# Side-chain swaps in a minibinder against a MoaD/ThiS family protein

The target was a MoaD/ThiS family protein from the Terrabacteria group.

Target sequence: MSRVRIPPTLRAETAGEREVEASGRTVRELLDDLMGRFPALRGQLLEDDDLAPFVNVYVEGEDVRTRDGLDTPVDERSQVILLPAMAGG

Starting binder: SLLEKAYKKYGNNFDISADQIVYLYLRKKKGKFDVNDVKKEHLKLMSKVSKEVFEEYVREYFGNYFSKKEIKEIADVFEKVTKEYLKEQ

Computed backbone of the complex, before any changes:
Amino acid sequence: MSRVRIPPTLRAETAGEREVEASGRTVRELLDDLMGRFPALRGQLLEDDDLAPFVNVYVEGEDVRTRDGLDTPVDERSQVILLPAMAGG
Amino acid sequence: SLLEKAYKKYGNNFDISADQIVYLYLRKKKGKFDVNDVKKEHLKLMSKVSKEVFEEYVREYFGNYFSKKEIKEIADVFEKVTKEYLKEQ
């Protein structure tokens, strides 16, 4: 299972958890697993079927938007960081 | 605690602004460091925060994702960008 850091802006949607474990072989699968357990995250993480503009996802220190986006591969050792997006305002 | 006092003193945006420094660090590791990628309001807030408070935030919320060396490097980025912000005011 991958370890996912939850930013303060999403912590209410994960019942106060700062970090959650998720299963999947891609970022998409990890987020689907999280949203299955914490449905309130869906509107925060996805816009339609794409990653929402207000969240950045880092896998092993790399922004997935510079990789394969939601199709970016992950494994059991991957550390995933969710950060608030810098865009806005 | 030190973090509780920080939230009370600096408001609910404290952690959002702190995450922006972590973002700058992640960009720096990829050779893409640009302080203008962060809104000045975040730099302004962080310039009021002590390095010790910022480091505690990083240890608490990112400690499973960064080594002790990396946490020190993140704190160095904090110090650099906050000093530069203050110098420009």
């Amino acid at each position: 299972m991958s370890r996912v850091r939850i930013p303060p802006t999403l912590r209410a949607e994960t019942a106060g958890e700062r970090e959650v474990e998720a299963s999947g072989r891609t970022v998409r699968e990890l987020l689907d697993d999280l949203m299955g357990r914490f449905p309130a995250l869906r509107g925060q993480l996805l816009e339609d079927d794409d990653l929402a503009p207000f969240v950045n996802v880092y896998v092993e220190g790399e922004d997935v938007r510079t990789r394969d986006g939601l199709d970016t591969p992950v494994d059991e050792r991957s550390q995933v960081i969710l950060l608030p997006a810098m865009a806005g305002g | 605690s030190l973090l509780e006092k920080a939230y009370k003193k600096y408001g609910n945006n404290f952690d959002i602004s702190a995450d922006q420094i972590v973002y700058l660090y992640l960009r720096k590791k990829k050779g893409k460091f640009d302080v203008n990628d962060v809104k000045k309001e975040h730099l302004k807030l962080m310039s009021k925060v002590s390095k010790e408070v910022f480091e505690e935030y990083v240890r608490e919320y990112f400690g499973n994702y960064f080594s002790k060396k990396e946490i020190k490097e993140i704190a160095d980025v904090f110090e650099k960008v906050t000093k530069e912000y203050l110098k420009e005011q």

All structures and changes in binding described here were predicted by computation, and none was measured.

## 1. Q20S

When Q20S was applied to the binder, its predicted hold on the target stayed about the same. Glutamine in helix 2 lay against target M86, and the shorter serine still reached it, so the extra length seemed dispensable. The swap was not kept.

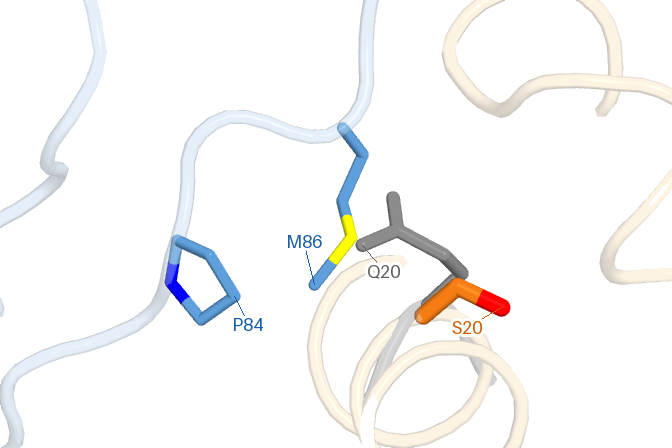
Q20S near target P84 and M86, with the old side chain in gray, the new one in orange and target residues in blue. These views use one predicted model apiece and draw its polar contacts as dashes; the discussion ignores those that don't recur across predictions.

## 2. F62Q

With F62Q in place, the binder was predicted to fall far below the parent sequence. F62 in helix 4 had rested on target R5, I81 and L83, whereas the mutant could not be placed reliably. A polar amide was probably a poor substitute for a ring covering that largely greasy patch. F62 stayed.

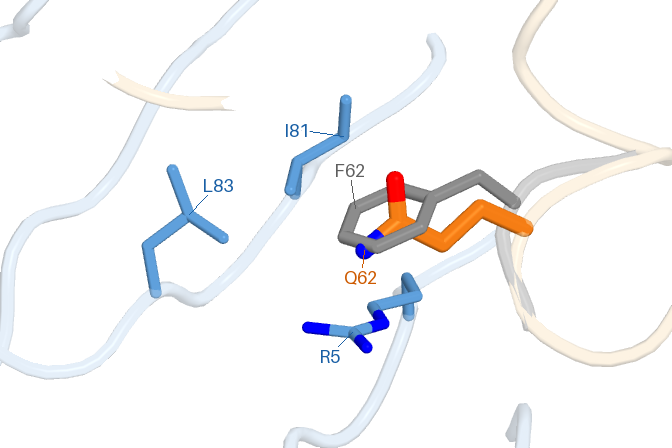
F62Q laid onto the parent's pose, with target R5, I81 and L83.

## 3. N36K

Here N36K kept predicted binding roughly steady. Neither asparagine nor lysine at this loop position made lasting contact with the target, so the added charge had no evident partner. The parent sequence was retained.

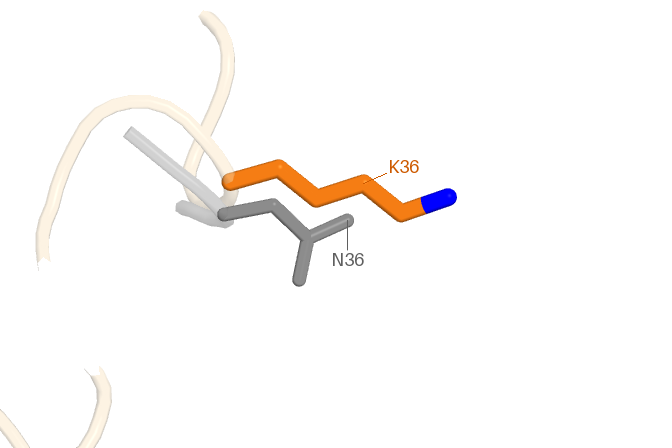
N36K, with no target residue close enough to be drawn.

## 4. K30Q

The computed verdict on K30Q was little change in binding. K30 in helix 2 had leaned on target E62 and formed a salt bridge with it, while glutamine only grazed target Y58, D63 and T66. The bridge apparently added little, as often happens when water competes for the charges. The swap was set aside.

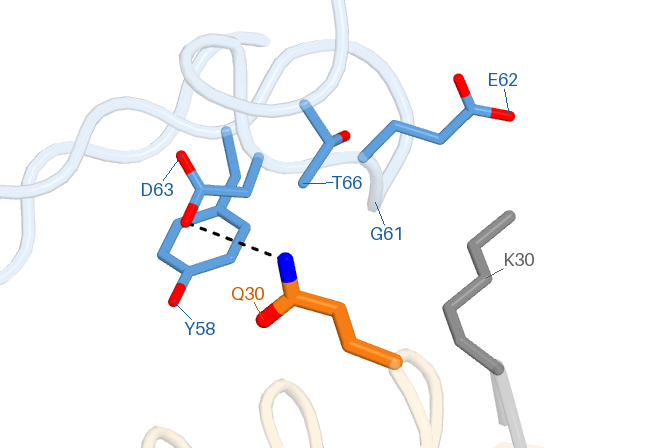
K30Q among target Y58, G61, E62, D63 and T66.

## 5. Y61F+Y65T

Set against the parent sequence, Y61F+Y65T was expected to bind more weakly. Binder Y61 in helix 4 had touched target R11 and R18 and made a backbone hydrogen bond to target R5. Binder Y65, in the following loop, had covered target R3, R5, E19, Q79 and I81, hydrogen bonding to E19 and the R5 backbone.

The mutant had no dependable bound arrangement. Small, polar threonine may have left too much surface uncovered, but the swaps were not separated. Both were dropped.

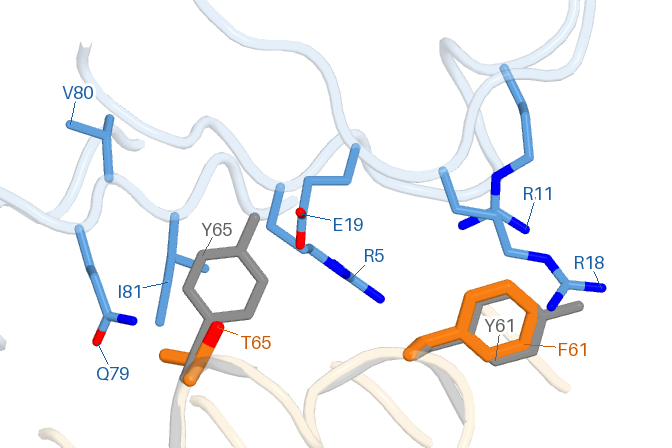
Y61F+Y65T laid onto the parent's pose, with target R5, R11, R18, E19, Q79 and I81.

## 6. F62Y

When F62Y was applied, predicted binding weakened. Tyrosine kept the ring that had met target R5, I81 and L83, yet the binder's placement became uncertain. As with glutamine, the likely trouble was a polar group in a spot suited to hydrocarbon. Phenylalanine was retained.

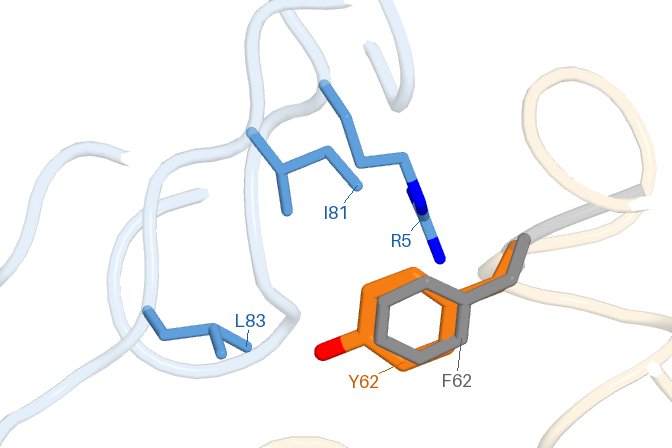
F62Y beside target R5, I81 and L83.

## 7. L26I

With L26I in place, modelled binding was far poorer than for the parent sequence. Leucine in helix 2 had sat against target Y58, and the isoleucine mutant had no trustworthy fit. The two residues are equally large and similarly greasy, which suggested a shape problem: isoleucine branches right next to the backbone. L26 stayed.

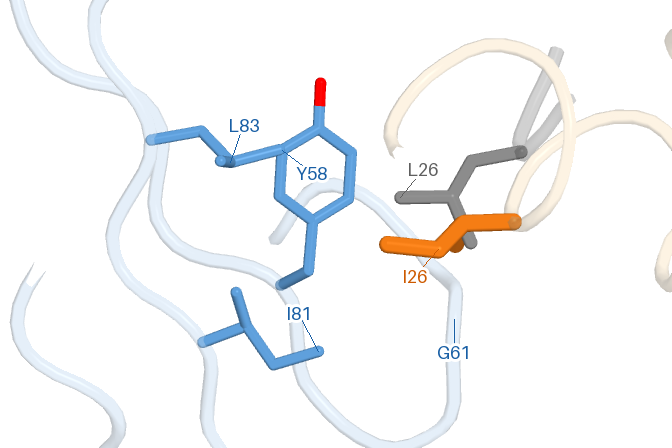
L26I with target Y58, G61, I81 and L83.

## 8. Y61E+Y65L

Here Y61E+Y65L left predicted binding about level. Binder E61 traded tyrosine's contacts for salt bridges to target R5, R11 and R18, a natural pairing for an acid. Binder L65 still lay on target R5, Q79 and I81, but lost tyrosine's hydrogen bonds and its reach to R3 and E19.

The tyrosines were evidently replaceable as a pair, although a gain at one position could have hidden a loss at the other. Neither swap was carried forward.

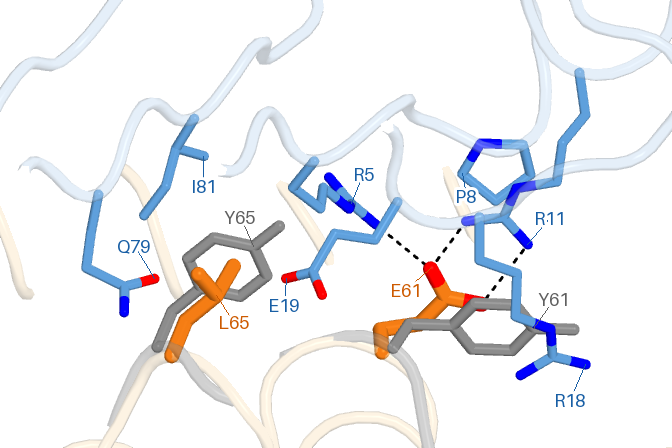
Y61E+Y65L with target R5, R11, R18, E19, Q79 and I81.

## 9. Y7F

For Y7F, the predicted binding verdict was essentially steady. This helix 1 position had no persistent target contact with either ring, so removing the hydroxyl presumably took nothing from the interface. The parent sequence stood.

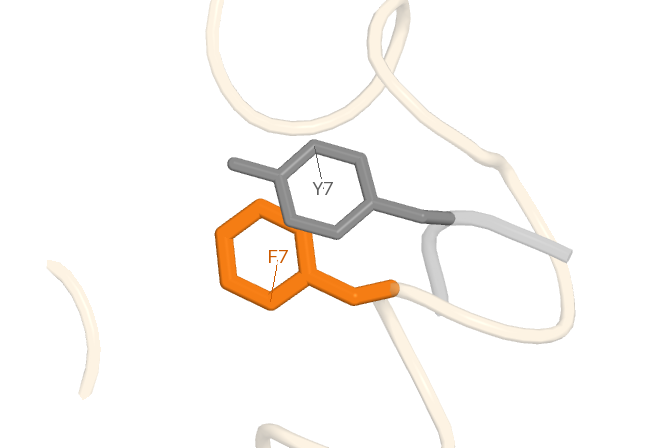
Y7F, with no target residue near enough to show.

## 10. D15L+D19F

Compared with the parent sequence, D15L+D19F was predicted to bind far more weakly. In helix 2, D15 had touched target P8, while D19 had formed a salt bridge with target R5 and nestled against L83 and P84.

No convincing complex emerged for the mutant. Replacing a small, paired acid with a bulky ring was a plausible cause, though D15L could have contributed too. Both swaps were discarded.

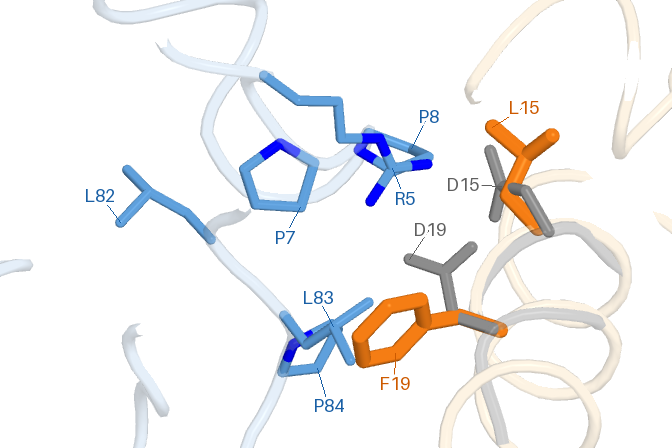
D15L+D19F laid onto the parent's pose, with target R5, P7, P8, L83 and P84.

## 11. L26V

When L26V was applied, computed binding dropped sharply. Leucine's contact with target Y58 gave way to an uncertain docking position. Valine is shorter, but it also shares isoleucine's early branch, so both results pointed to a need for leucine's shape. The swap was rejected.

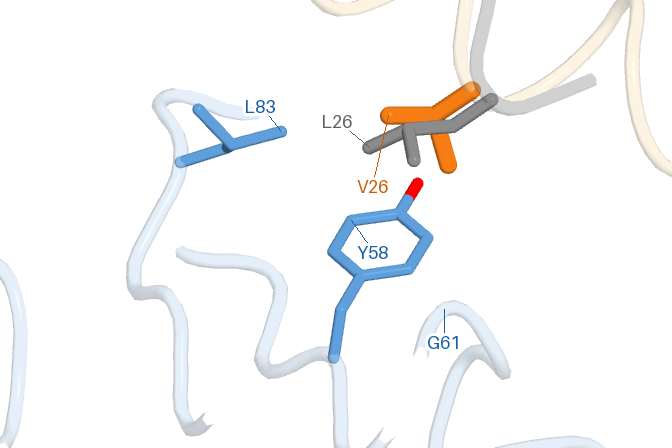
L26V near target Y58, G61 and L83.

## 12. D37A

With D37A in place, the binder roughly matched the parent sequence in predicted binding. This loop residue only brushed target M86 before and after, suggesting that its carboxylate did little at the interface. D37 remained.

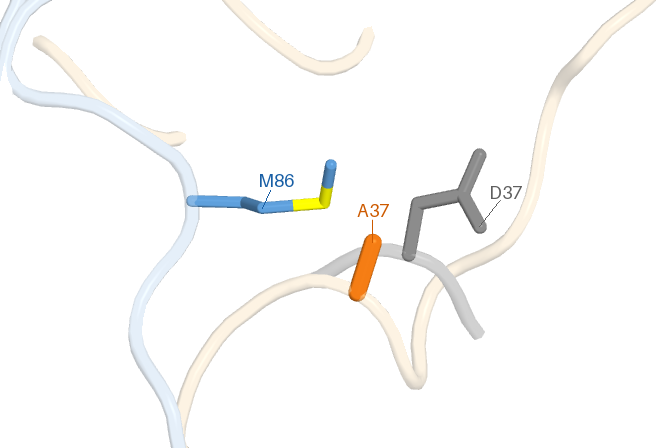
D37A beside target M86.

## 13. Y65F

Here Y65F raised predicted binding. Phenylalanine gave up the hydrogen bonds to target E19 and the R5 backbone, but kept the packing against target R3, R5, E19, Q79 and I81 and added V4.

A buried hydroxyl must repay the cost of leaving water, and this one may not have done so. The plain ring may also have settled more snugly onto the target's strands. This mutant became the parent sequence.

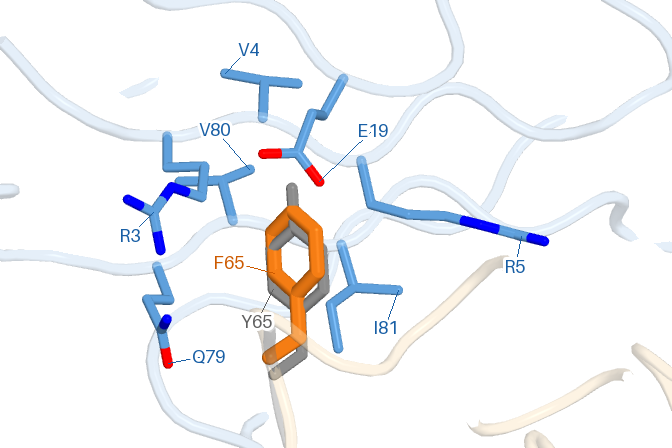
Y65F against target R3, V4, R5, E19, Q79 and I81.

## 14. D19T

The verdict on D19T was much worse predicted binding. In the new parent, binder D19 paired with target R5 and touched P8, L83 and P84, while the mutant could not be positioned with confidence. Threonine is small and polar but neutral, so polarity alone seemed unable to replace the salt bridge. D19 stayed.

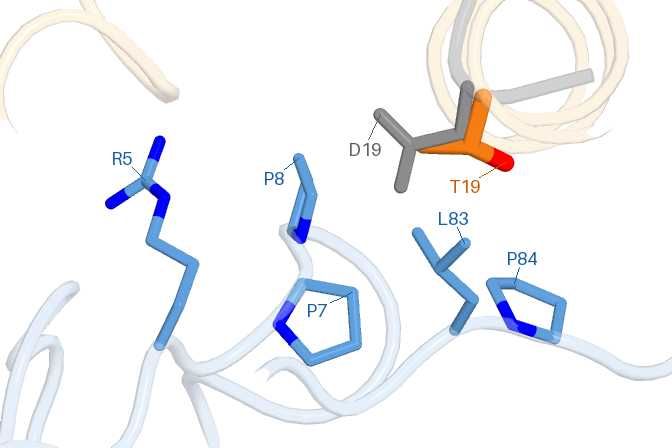
D19T with target R5, P7, P8, L83 and P84.

## 15. Y57F+F65Y

Next to the parent sequence, Y57F+F65Y came out weaker in modelled binding. Binder Y57 in helix 4 had hydrogen bonded to target R5, which F57 hardly reached. Binder Y65 regained its hydrogen bonds to target E19 and the R5 backbone but lost packing against R3, V4 and E19.

Undoing the favorable swap at 65 could have explained the decline by itself, leaving the value of the Y57 hydroxyl unresolved. Neither swap was kept.

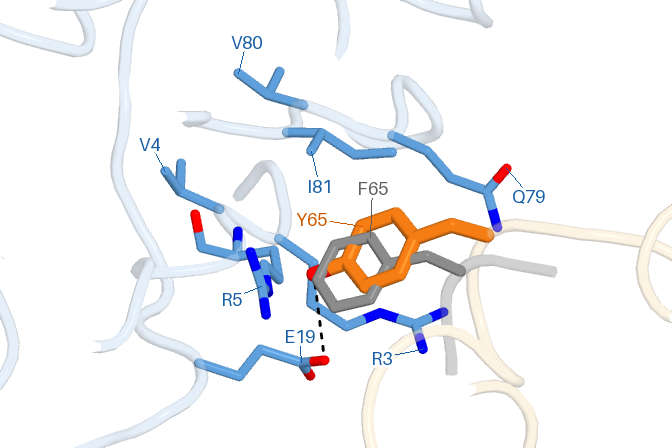
F65Y with target R3, V4, R5, E19, Q79 and I81.

## 16. D19L

When D19L was applied, the expected grip on the target weakened greatly, and the bound geometry was unclear. Leucine branches like aspartate but offers target R5 no charge, so a similar outline apparently was not enough. The parent sequence was unchanged.

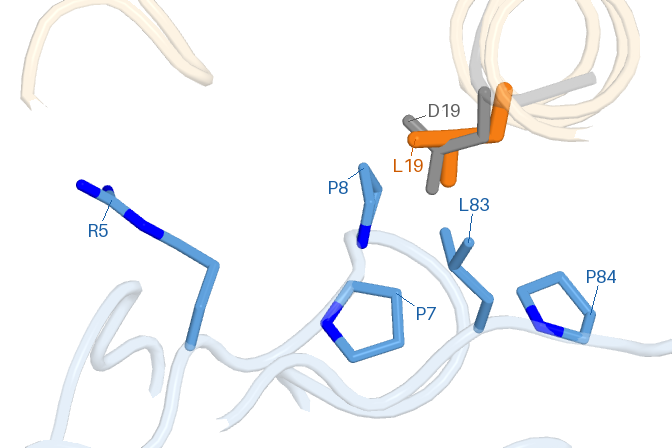
D19L near target R5, P7, P8, L83 and P84.

## 17. D19I

With D19I in place, the binder was predicted to trail the parent sequence by a wide margin. Isoleucine could not form aspartate's salt bridge to target R5, and again no reliable complex resulted. Every neutral replacement had fared badly, making charge the likeliest requirement despite the nonpolar target residues nearby. D19 was retained.

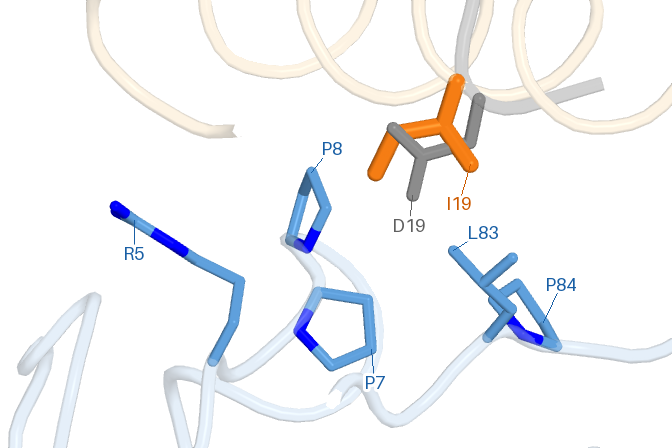
D19I among target R5, P7, P8, L83 and P84.

## 18. N12M+D15E

Here N12M+D15E increased computed binding. In helix 2, N12 had made no lasting target contact, whereas methionine lay across the target's loop at P8 and T9. Binder E15 kept aspartate's contact with P8 and added a salt bridge to target R11, probably through its longer reach.

Either swap, or both, could have supplied the gain. They joined F65 in the parent sequence.

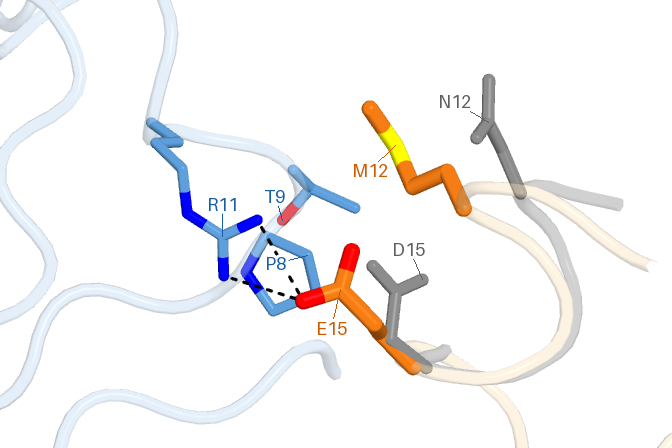
N12M+D15E with target P8, T9 and R11.

## 19. Y7R

For Y7R, the predicted verdict was improved binding. Tyrosine in helix 1 had not engaged the target consistently, and arginine ended up near target R11. Like charges ordinarily repel, so the contacts did not explain this result. The swap was kept.

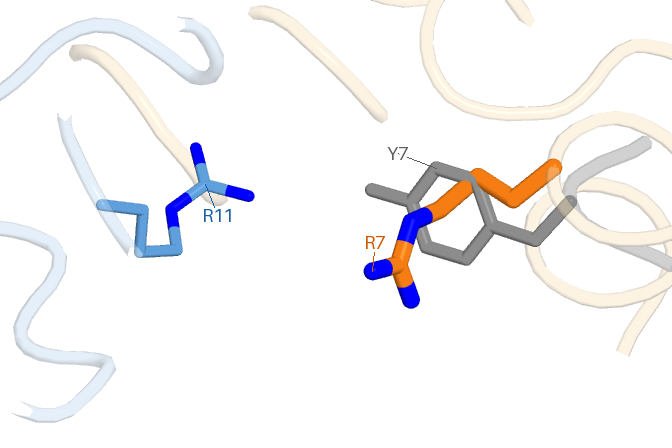
Y7R near target R11.

## The final design and what the target wanted

The best design overall carried Y7R+N12M+D15E+Y65F. It was predicted to bind far better than the start, with a confidently modelled interface.

Final binder: SLLEKARKKYGMNFEISADQIVYLYLRKKKGKFDVNDVKKEHLKLMSKVSKEVFEEYVREYFGNFFSKKEIKEIADVFEKVTKEYLKEQ

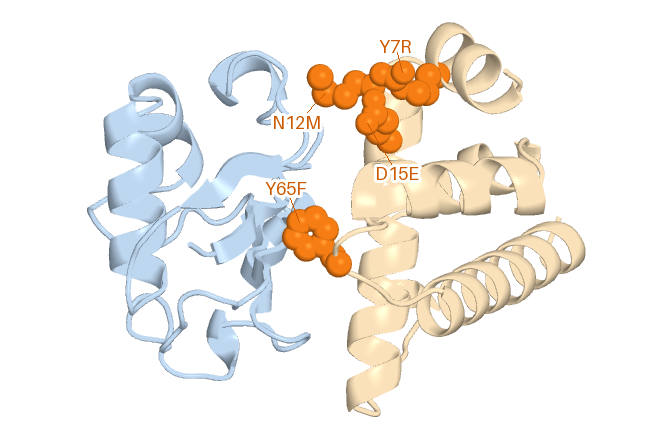
The whole final complex, with the target in pale blue, the binder in pale orange and side chains that differ from the start as orange spheres.

The predictions favored aspartate at binder position 19 to pair with target R5, leucine at 26 against target Y58, and phenylalanine at 62 over target R5 and L83. At binder position 65 they preferred phenylalanine on the target's strands, even at the cost of tyrosine's hydrogen bonds. They also favored binder M12 and E15 together, reaching target P8, T9 and R11, and binder R7 for reasons that remained unclear.

Binder positions 20, 30, 36 and 37 tolerated the swaps tried, and 61 accepted glutamate alongside L65. The changes to avoid, according to the predictions, were a neutral residue at 19, branching next to the backbone at 26, and a polar group at 62.